A binder for this site on the DUF3168 domain-containing protein from Roseobacteraceae must satisfy two kinds of chemistry at once. A helix presents mostly aliphatic side chains, while the neighbouring loop mixes charged residues with exposed backbone, groups that are costly to take out of water unless they find polar partners.

The target sequence is: MSASSALQKVIIAALLADSGVAQAVGNRVFDRAPKGVRYPYVSLGPSSFFPERRDCMTARVETVQLDVWARNNERRQPCKAICDAVEAALDMADLSLEDPYGLGRFELRLSRVLDDPDGITTHGVMQFEAEVTY

The starting binder, a nanobody, is: QVQLVESGGGMVQPGGSLRLSCAASGFDFEDSQMSWVRRAPGKGPEWVSTILSYEDDAYYADSVKGRFTISRDNAKNTLYLQMNSLKPEDTALYYCARAGDYDDDPWDEDYWGQGTQVTVSS

In silico complex, binder last:
């Protein structure tokens, strides 16, 4: 299992287990959203990493994106409220990676809510930085 | 029409095991991400486990990790939950669901079928 996969697995599990996220999107938390998925939902977006030079250990900084999708134009379940629930769930979660990986720093670095060109879909982009040791 | 029929529940002693089954029809089961959800008396739905449509990757709630195993048989359109080391707090009505179909509206009883009852008591 890769470091990116291990990290994504624990993030998805934490969101699925959280009551605040469940109130916002039910169980519509995906690594890859299915065709015809109902709004609102959360899915993984693109990920990236940068190697870090350390004295005695190998680490890298993973950037994990979560995409929050809403269509009610923020009237009943605004996209910002869903993003807040996601942030709260991940702040409170005890994220532990499978061996051989360790998780160091895990921080929300970007959260933006954007309107899609169709005028009815709202997209929350959340980027977290995770320091992964191995 | 989407149909999900749960079975395999029953009464067991603490430490016992049960295997739940969910027969699925009316949708492309092989391409669907599937979940188990449970409802204890007086509580709302609680997510238990999810299995992906591709690869055998699965996710578990912390309360069941290491004790429960989700699996699927795409040839039979059947989802399974192997439950080991059962505890009284696992007592609940268990439902299978296509991922993304579960709502936060507790009044959507038409989505939730009958479920299968698991009772763990001394």
């Amino acid at each position: 299992m890769s470091a990116s996969s291990a990290l994504q697995k624990v993030i998805i599990a934490a969101l699925l287990a959280d009551s605040g996220v469940a109130q916002a999107v039910g169980n519509r938390v995906f690594d890859r959203a299915p065709k015809g998925v109902r709004y609102p939902y959360v899915s993984l977006g693109p990920s990236s990493f940068f190697p870090e030079r350390r004295d005695c250990m190998t680490a890298r900084v993973e950037t994990v994106q979560l995409d929050v999708w809403a269509r009610n134009n923020e009237r009943r379940q605004p996209c910002k409220a869903i993003c807040d629930a996601v942030e709260a769930a991940l702040d409170m979660a005890d994220l532990s990676l499978e061996d051989p990986y360790g998780l160091g720093r895990f921080e929300l670095r970007l959260s933006r809510v954007l309107d899609d060109p169709d005028g009815i879909t709202t997209h929350g982009v959340m980027q977290f930085e995770a320091e992964v040791t191995y | 029409q989407v149909q999900l029929v749960e079975s395999g529940g029953g009464m067991v002693q603490p430490g016992g095991s049960l295997r739940l089954s969910c027969a699925a029809s009316g949708f492309d089961f092989e391409d669907s991400q599937m979940s188990w959800v449970r409802r204890a008396p007086g509580k709302g739905p609680e997510w238990v486990s999810t299995i992906l449509s591709y690869e055998d990757d699965a996710y578990y709630a912390d309360s069941v990790k290491g004790r429960f195993t989700i699996s699927r048989d795409n040839a039979k359109n059947t989802l399974y939950l192997q439950m080991n080391s059962l505890k009284p707090e696992d007592t609940a009505l268990y439902y299978c669901a296509r991922a993304g179909d579960y709502d936060d509206d507790p009044w959507d009883e038409d989505y939730w079928g009958q479920g299968t009852q698991v009772t763990v008591s001394s």

All structures and binding outcomes here are computational predictions, and none comes from an assay. Residues are numbered sequentially along each chain, not by an antibody scheme.

At the outset, the binder covers the helix with framework Trp47, against target Ala13, Leu16 and Ala17, and with CDR2 Tyr59, against target Lys9 and Ile12. Binder Gln33 and Ala99 meet Phe30 in the target loop. Each trial applies swaps to the best binder so far, called the reference.

What Gly100Asn with Tyr102Asn does in the first trial, basically, is reduce predicted binding. In the reference, these CDR3 residues form backbone hydrogen bonds with the target loop, Gly100 to Asn27 and Arg28, and Tyr102 to Arg28. The variant cannot be placed reliably, so disruption of these bonds is only an inference, and the starting design stays.

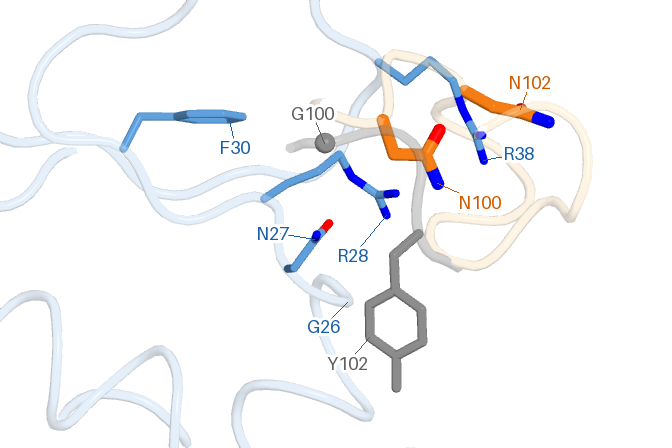
Gly100Asn and Tyr102Asn are laid onto the earlier pose, with old side chains gray, new ones orange, and target Gly26, Asn27, Arg28, Phe30 and Arg38 blue. Each close-up shows one of several predicted models, with close polar atoms joined by dashes; the text follows the consensus of the predictions, so the two can differ.

If Ser35Leu and Ala99Val are applied, binding is expected to go down. Ser35 in CDR1 grazes target Asn27, and Ala99 in CDR3 rests on target Phe30. Larger side chains may crowd the loop, although there is no dependable pose to confirm this.

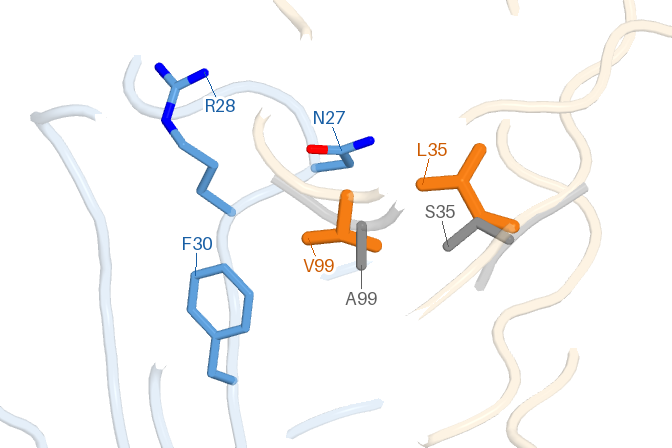
Ala99Val and Ser35Leu are shown with target Asn27, Arg28 and Phe30.

Consider Thr50Leu with Tyr54Asn, both in CDR2. Relative to the reference, predicted affinity is lowered. Thr50 only brushes target Leu16, whereas Tyr54 lies against target Arg32. Added bulk or the lost ring could be responsible, but the new contacts are uncertain.

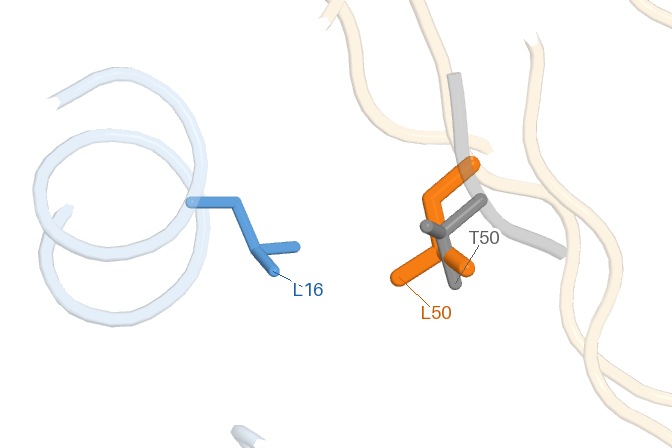
Thr50Leu is shown beside target Leu16.

As far as modelled binding goes, combining Gly100Phe, Asp103Glu and Asp104Trp is detrimental. Besides the hydrogen-bonding glycine, these CDR3 swaps alter Asp103, which forms salt bridges with target Arg28 and Arg38, and Asp104, which touches target Gln23. The variant has no trustworthy pose from which to apportion blame.

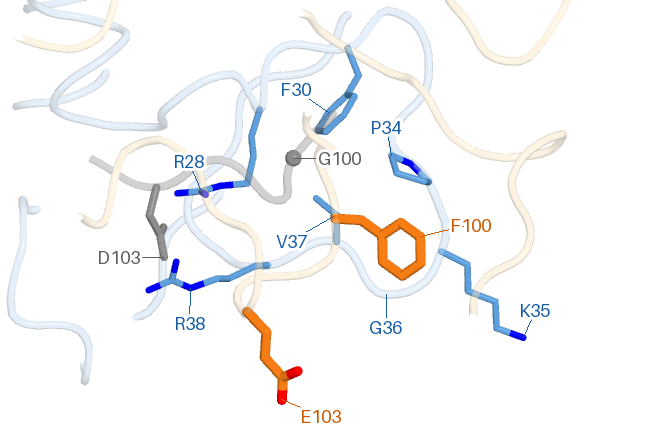
Gly100Phe and Asp103Glu appear with target Arg28, Phe30 and Pro34 through Arg38.

What the Tyr59Gln and Gly100Asp variant does to computed binding is reduce it. It removes the ring lying on target Lys9 and Ile12 and adds a side chain where the binder's backbone meets target Asn27 and Arg28. Either could matter, and the new geometry is unresolved.

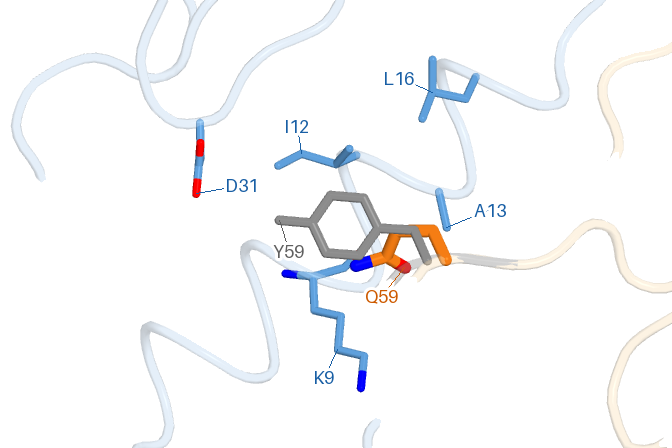
Tyr59Gln is shown with target Lys9, Ile12, Ala13, Leu16 and Asp31.

What the set Tyr59Trp, Tyr102His and Asp104Tyr does is weaken predicted binding. The original residues contact the target's helix, its Gly26 to Arg28 stretch and its Gln23, respectively. Keeping rings at binder positions 59 and 102 is not enough in this combination, which finds no clear placement.

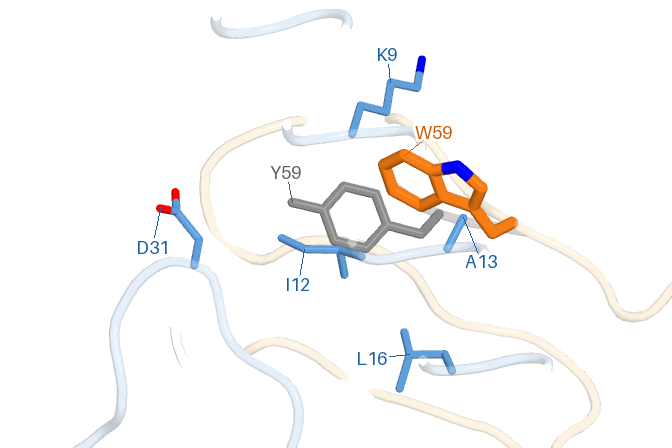
Tyr59Trp is shown with target Lys9, Ile12, Ala13, Leu16 and Asp31.

If Ala58Asp and Ala99Thr are introduced, binding is predicted to fall. Ala58 in CDR2 scarcely reaches target Lys9. Threonine, like valine earlier, puts a β-branched side chain at the position facing target Phe30, which suggests a poor fit, though no reliable structure supports this. The starting design is still the reference.

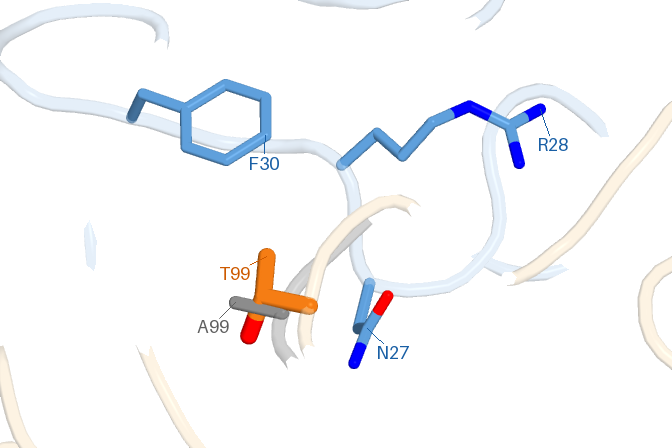
Ala99Thr appears with target Asn27, Arg28 and Phe30.

Consider Leu52Met with Tyr102Glu. Computed affinity is raised, and this variant becomes the reference. The pose shifts: binder residue 52 moves from target Asp31 to Ile12, and residue 102 leaves target Gly26 to Arg28 to lie against Arg38, whose positive charge may suit glutamate. Binder Tyr59 gains contact with target Ala13, and binder Trp107 with target Ala22. Meanwhile, binder Gly100 loses its hydrogen bond to target Asn27, and binder Asp103 its salt bridge to target Arg28.

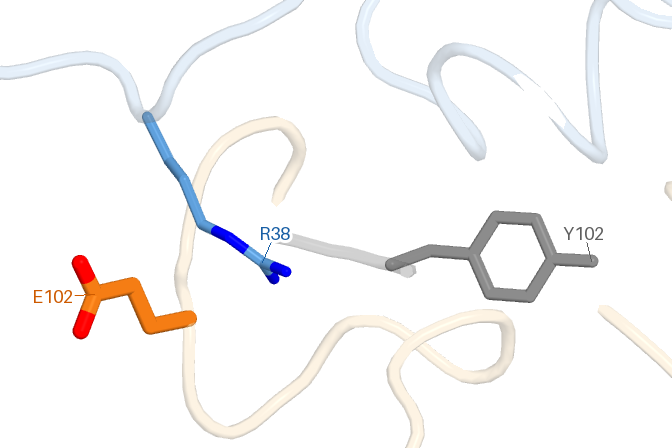
Tyr102Glu is shown with target Arg38, the old binder laid onto the new pose.

As far as predicted binding goes, Ser35Asn with Gly100Trp is severely detrimental. Ser35 lightly touches target Asn27, while Gly100 sits just within reach of target Asn27, Arg28, Phe30, Val37 and Arg38. An indole probably cannot fit so enclosed a space, although the variant yields no credible pose.

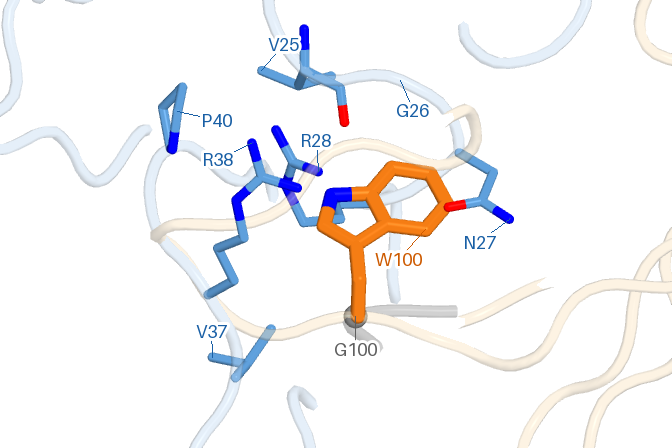
Gly100Trp is laid onto the earlier pose among target residues including Asn27, Arg28, Val37 and Arg38.

If Ser35Gly and Asp105Thr are applied, binding is expected to drop sharply. In the reference, CDR3 Asp105 forms a salt bridge with target Arg28, which threonine cannot do, and glycine at position 35 may loosen the binder near target Asn27. With the variant's placement uncertain, neither explanation is established.

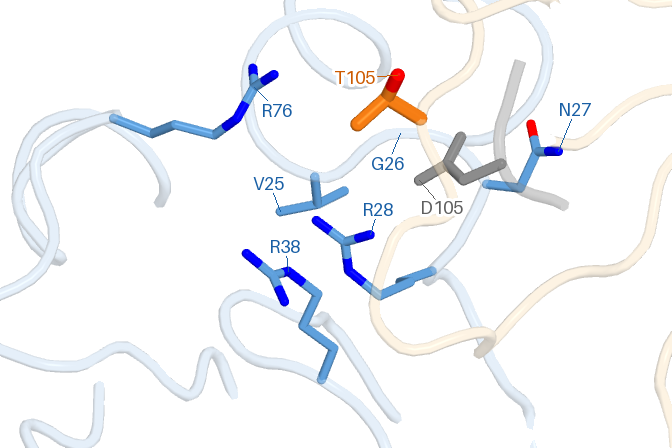
Asp105Thr appears with target Val25 through Arg28, Arg38 and Arg76.

What Asp101Tyr with Glu109Asp does, basically, is boost predicted binding, and both swaps are kept. Neither original CDR3 residue has a lasting target contact. Tyr101 now hydrogen-bonds to the backbone of target Lys35 and covers Gly36 and Val37, while Asp109 stays unengaged and binder Tyr59 leaves target Ala13. The tyrosine is the likelier contributor, though it is not tested alone.

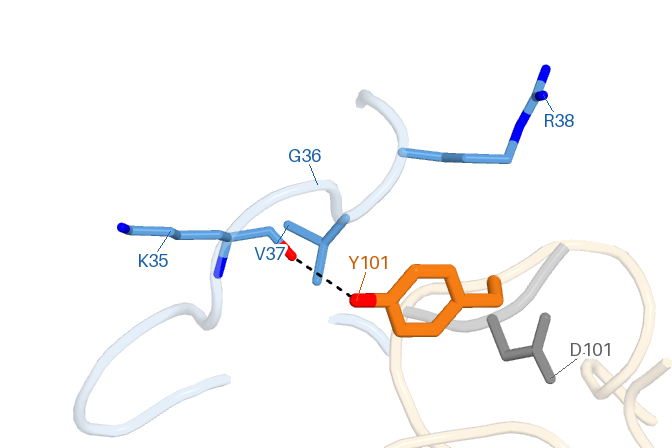
Asp101Tyr is shown with target Lys35, Gly36, Val37 and Arg38.

What the Glu55Ser, Asp57Ser and Ala99Pro variant does to modelled binding is improve it, making it the reference. In CDR2, Ser57 removes a negative charge close to target Asp31, and Ser55 hydrogen-bonds to that aspartate where glutamate had no steady contact. Pro99 keeps target Phe30 and exchanges Asn27 for Arg28 and Val37. Relieved repulsion and a stiffer CDR3 may both help.

Elsewhere, binder Gln33 gains a hydrogen bond to the target's Asn27 backbone, Tyr59 bonds to target Asp31, and Met52 reaches target Phe30. The binder gives up the Tyr101 bond to target Lys35, the Asp105 salt bridge to target Arg28 and the Trp107 contact with target Ala22, so none of these appears indispensable.

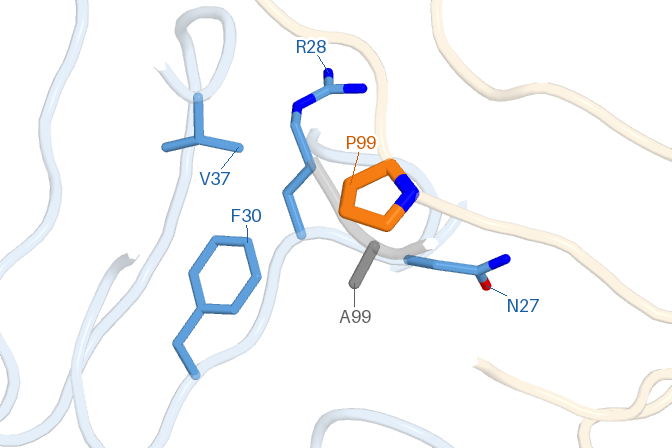
Ala99Pro is shown with target Asn27, Arg28, Phe30 and Val37.

Consider Asp104Glu with Asp105Glu. Predicted affinity is about the same, so the reference stands. Binder residue 104 retains its backbone hydrogen bond to target Arg38, while the corresponding bond from residue 105 fades to a glancing contact. Longer side chains of the same charge seem tolerated here.

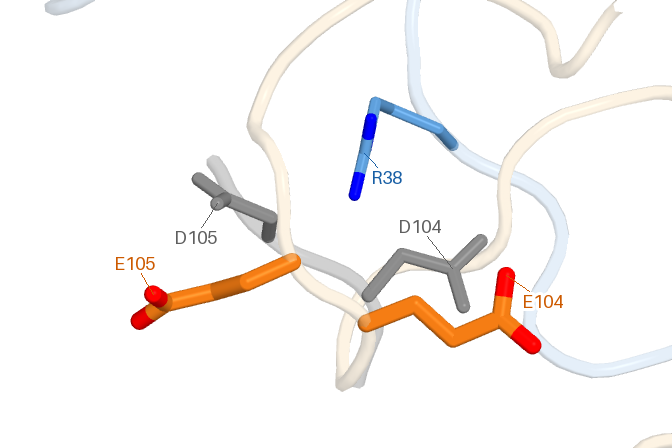
Asp104Glu and Asp105Glu appear beside target Arg38.

As far as computed binding goes, Tyr59Asn with Asp110Phe is strongly detrimental. Asn59 touches target Ala13 but lacks the tyrosine's packing against Lys9 and Ile12 and its bond to Asp31. In CDR3, Phe110 leans on target Asn27 but forfeits the hydrogen bond to that backbone and the salt bridge with Arg28. Binder Trp47 also loses target Ala13 and Pro99 loses target Val37, while Met52 regains target Ile12.

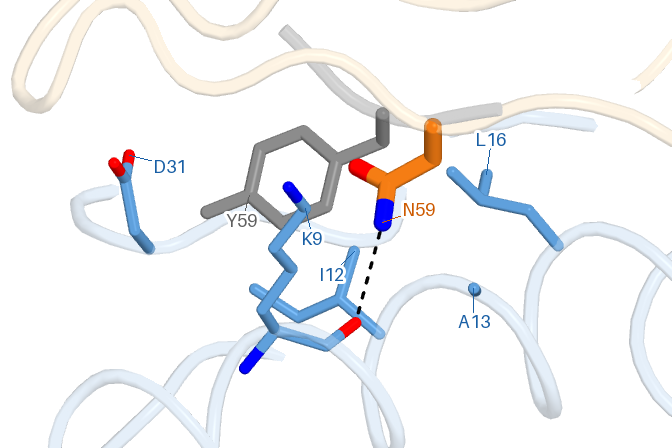
Tyr59Asn is shown with target Lys9, Ile12, Ala13, Leu16 and Asp31.

What the Gln33Asn and Met52Arg variant does to predicted binding is reduce it greatly. The shorter Asn33 in CDR1 still contacts target Phe30 but no longer bonds to the Asn27 backbone. Arg52 gains a salt bridge with target Asp31 but abandons methionine's contact with Phe30. The new charge pair apparently cannot repay these losses.

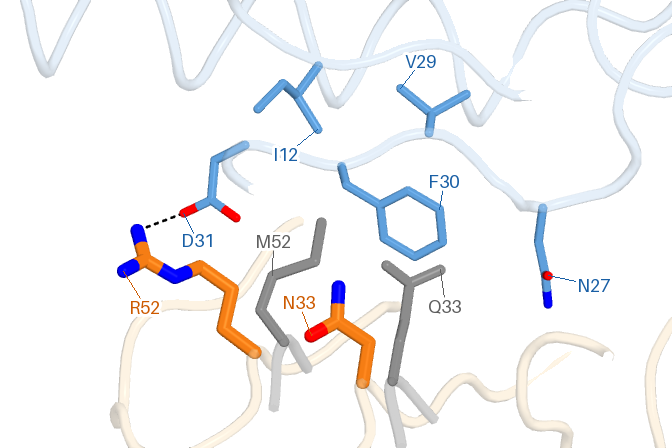
Met52Arg and Gln33Asn appear with target Ile12, Asn27, Val29, Phe30 and Asp31.

What Ser55Arg with Tyr101Trp does is leave modelled binding much as it was, and neither swap is kept. Trp101 preserves the tyrosine's contacts with target Pro34, Gly36 and Val37 and its backbone bond to Arg38, and adds Lys35. Arg55 loses the hydrogen bond to target Asp31, but binder Ser57 takes it over, perhaps compensating.

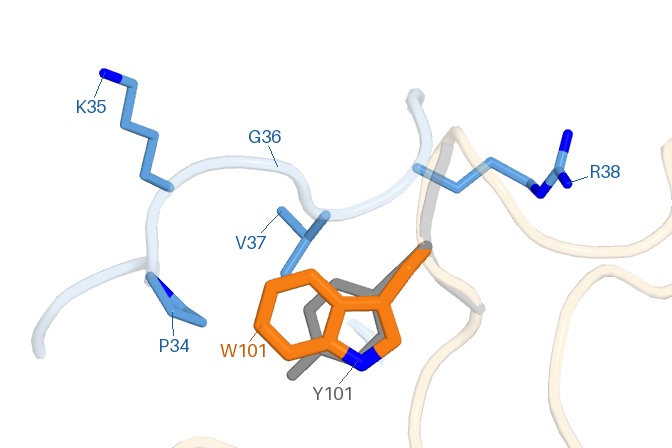
Tyr101Trp is shown with target Pro34 through Arg38.

If Tyr54Phe, Ser55Met and Asp108Asn are applied, binding is expected to stay roughly flat, leaving the reference in place. Phe54 keeps target Arg32 but not Pro34, Met55 drops the bond to target Asp31, and Asn108 in CDR3 retains a backbone bond to target Arg38. The hydroxyls and charge removed here seem dispensable.

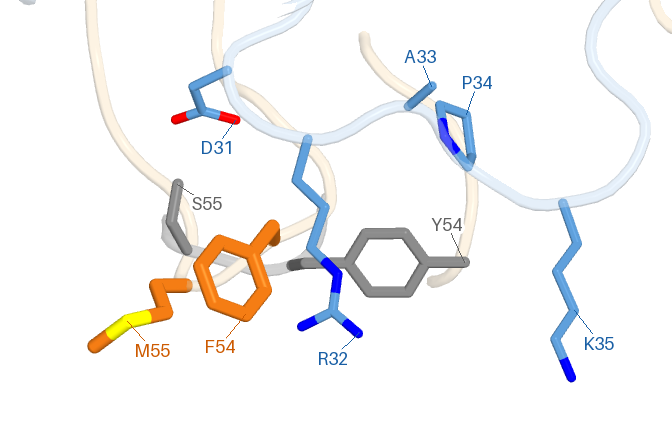
Tyr54Phe and Ser55Met appear with target Asp31 through Lys35.

Consider Ala58Thr with Trp107Asp. Predicted affinity is raised, and both swaps are carried forward. Binder residue 58 still only skims target Lys9, and residue 107 in CDR3 has no stable contact before or after, so direct contacts do not explain the gain. The effect may be indirect, since binder Asp109 acquires a salt bridge with target Arg76 while Pro99 parts from target Val37.

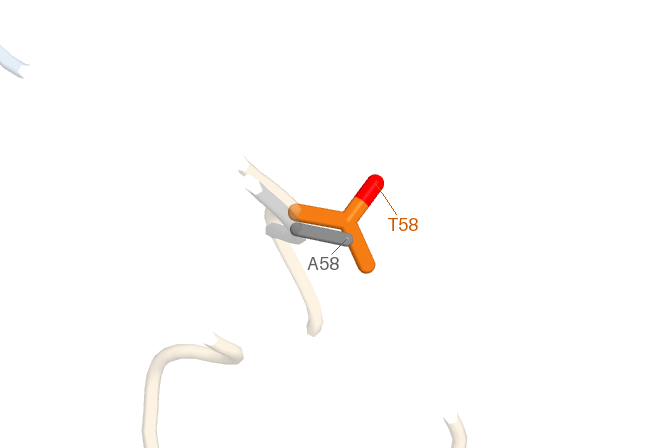
Ala58Thr is shown with no target residue near enough to draw.

This variant is the best overall, and its predicted binding is far better than that of the start, with a confidently modelled interface. It carries Leu52Met, Glu55Ser, Asp57Ser, Ala58Thr, Ala99Pro, Asp101Tyr, Tyr102Glu, Trp107Asp and Glu109Asp.

Its sequence is: QVQLVESGGGMVQPGGSLRLSCAASGFDFEDSQMSWVRRAPGKGPEWVSTIMSYSDSTYYADSVKGRFTISRDNAKNTLYLQMNSLKPEDTALYYCARPGYEDDDPDDDDYWGQGTQVTVSS

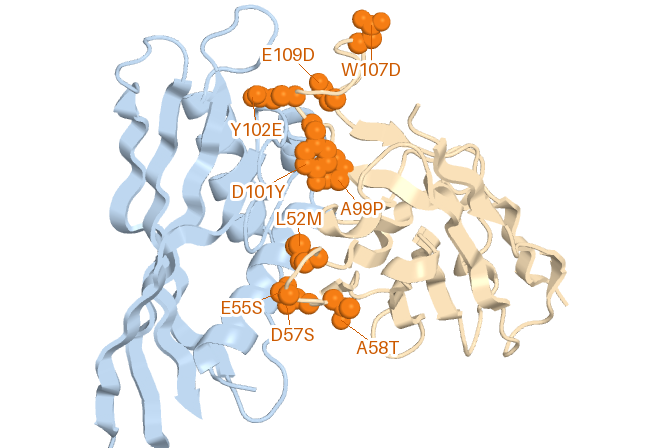
The final complex has the target in pale blue and the binder in pale orange, with side chains that differ from the start as orange spheres.

Against the target helix, the predictions favor aromatic cover from binder Trp47 and Tyr59, the latter also hydrogen-bonding to target Asp31. Around target Phe30, they favor Met52 and Pro99 for nonpolar packing and Gln33 for its reach to the backbone of target Asn27 and Val29. Binder positions 55 and 57, near target Asp31, seem best without acids. Along the target loop from Pro34 to Arg38, the preference is for Gly100, an aromatic residue at 101 and backbone hydrogen bonds. Acids are favored where they meet target arginines: binder Glu102 with Arg71, Asp109 with Arg76 and Asp110 with Arg28.

The predictions disfavor variants that put a side chain at binder position 100, introduce β-branching at 99, replace Ser35, Tyr59 or Asp110, or shorten Gln33 alongside an arginine at 52. Because every swap is tested in combination, these preferences for individual positions remain inferences.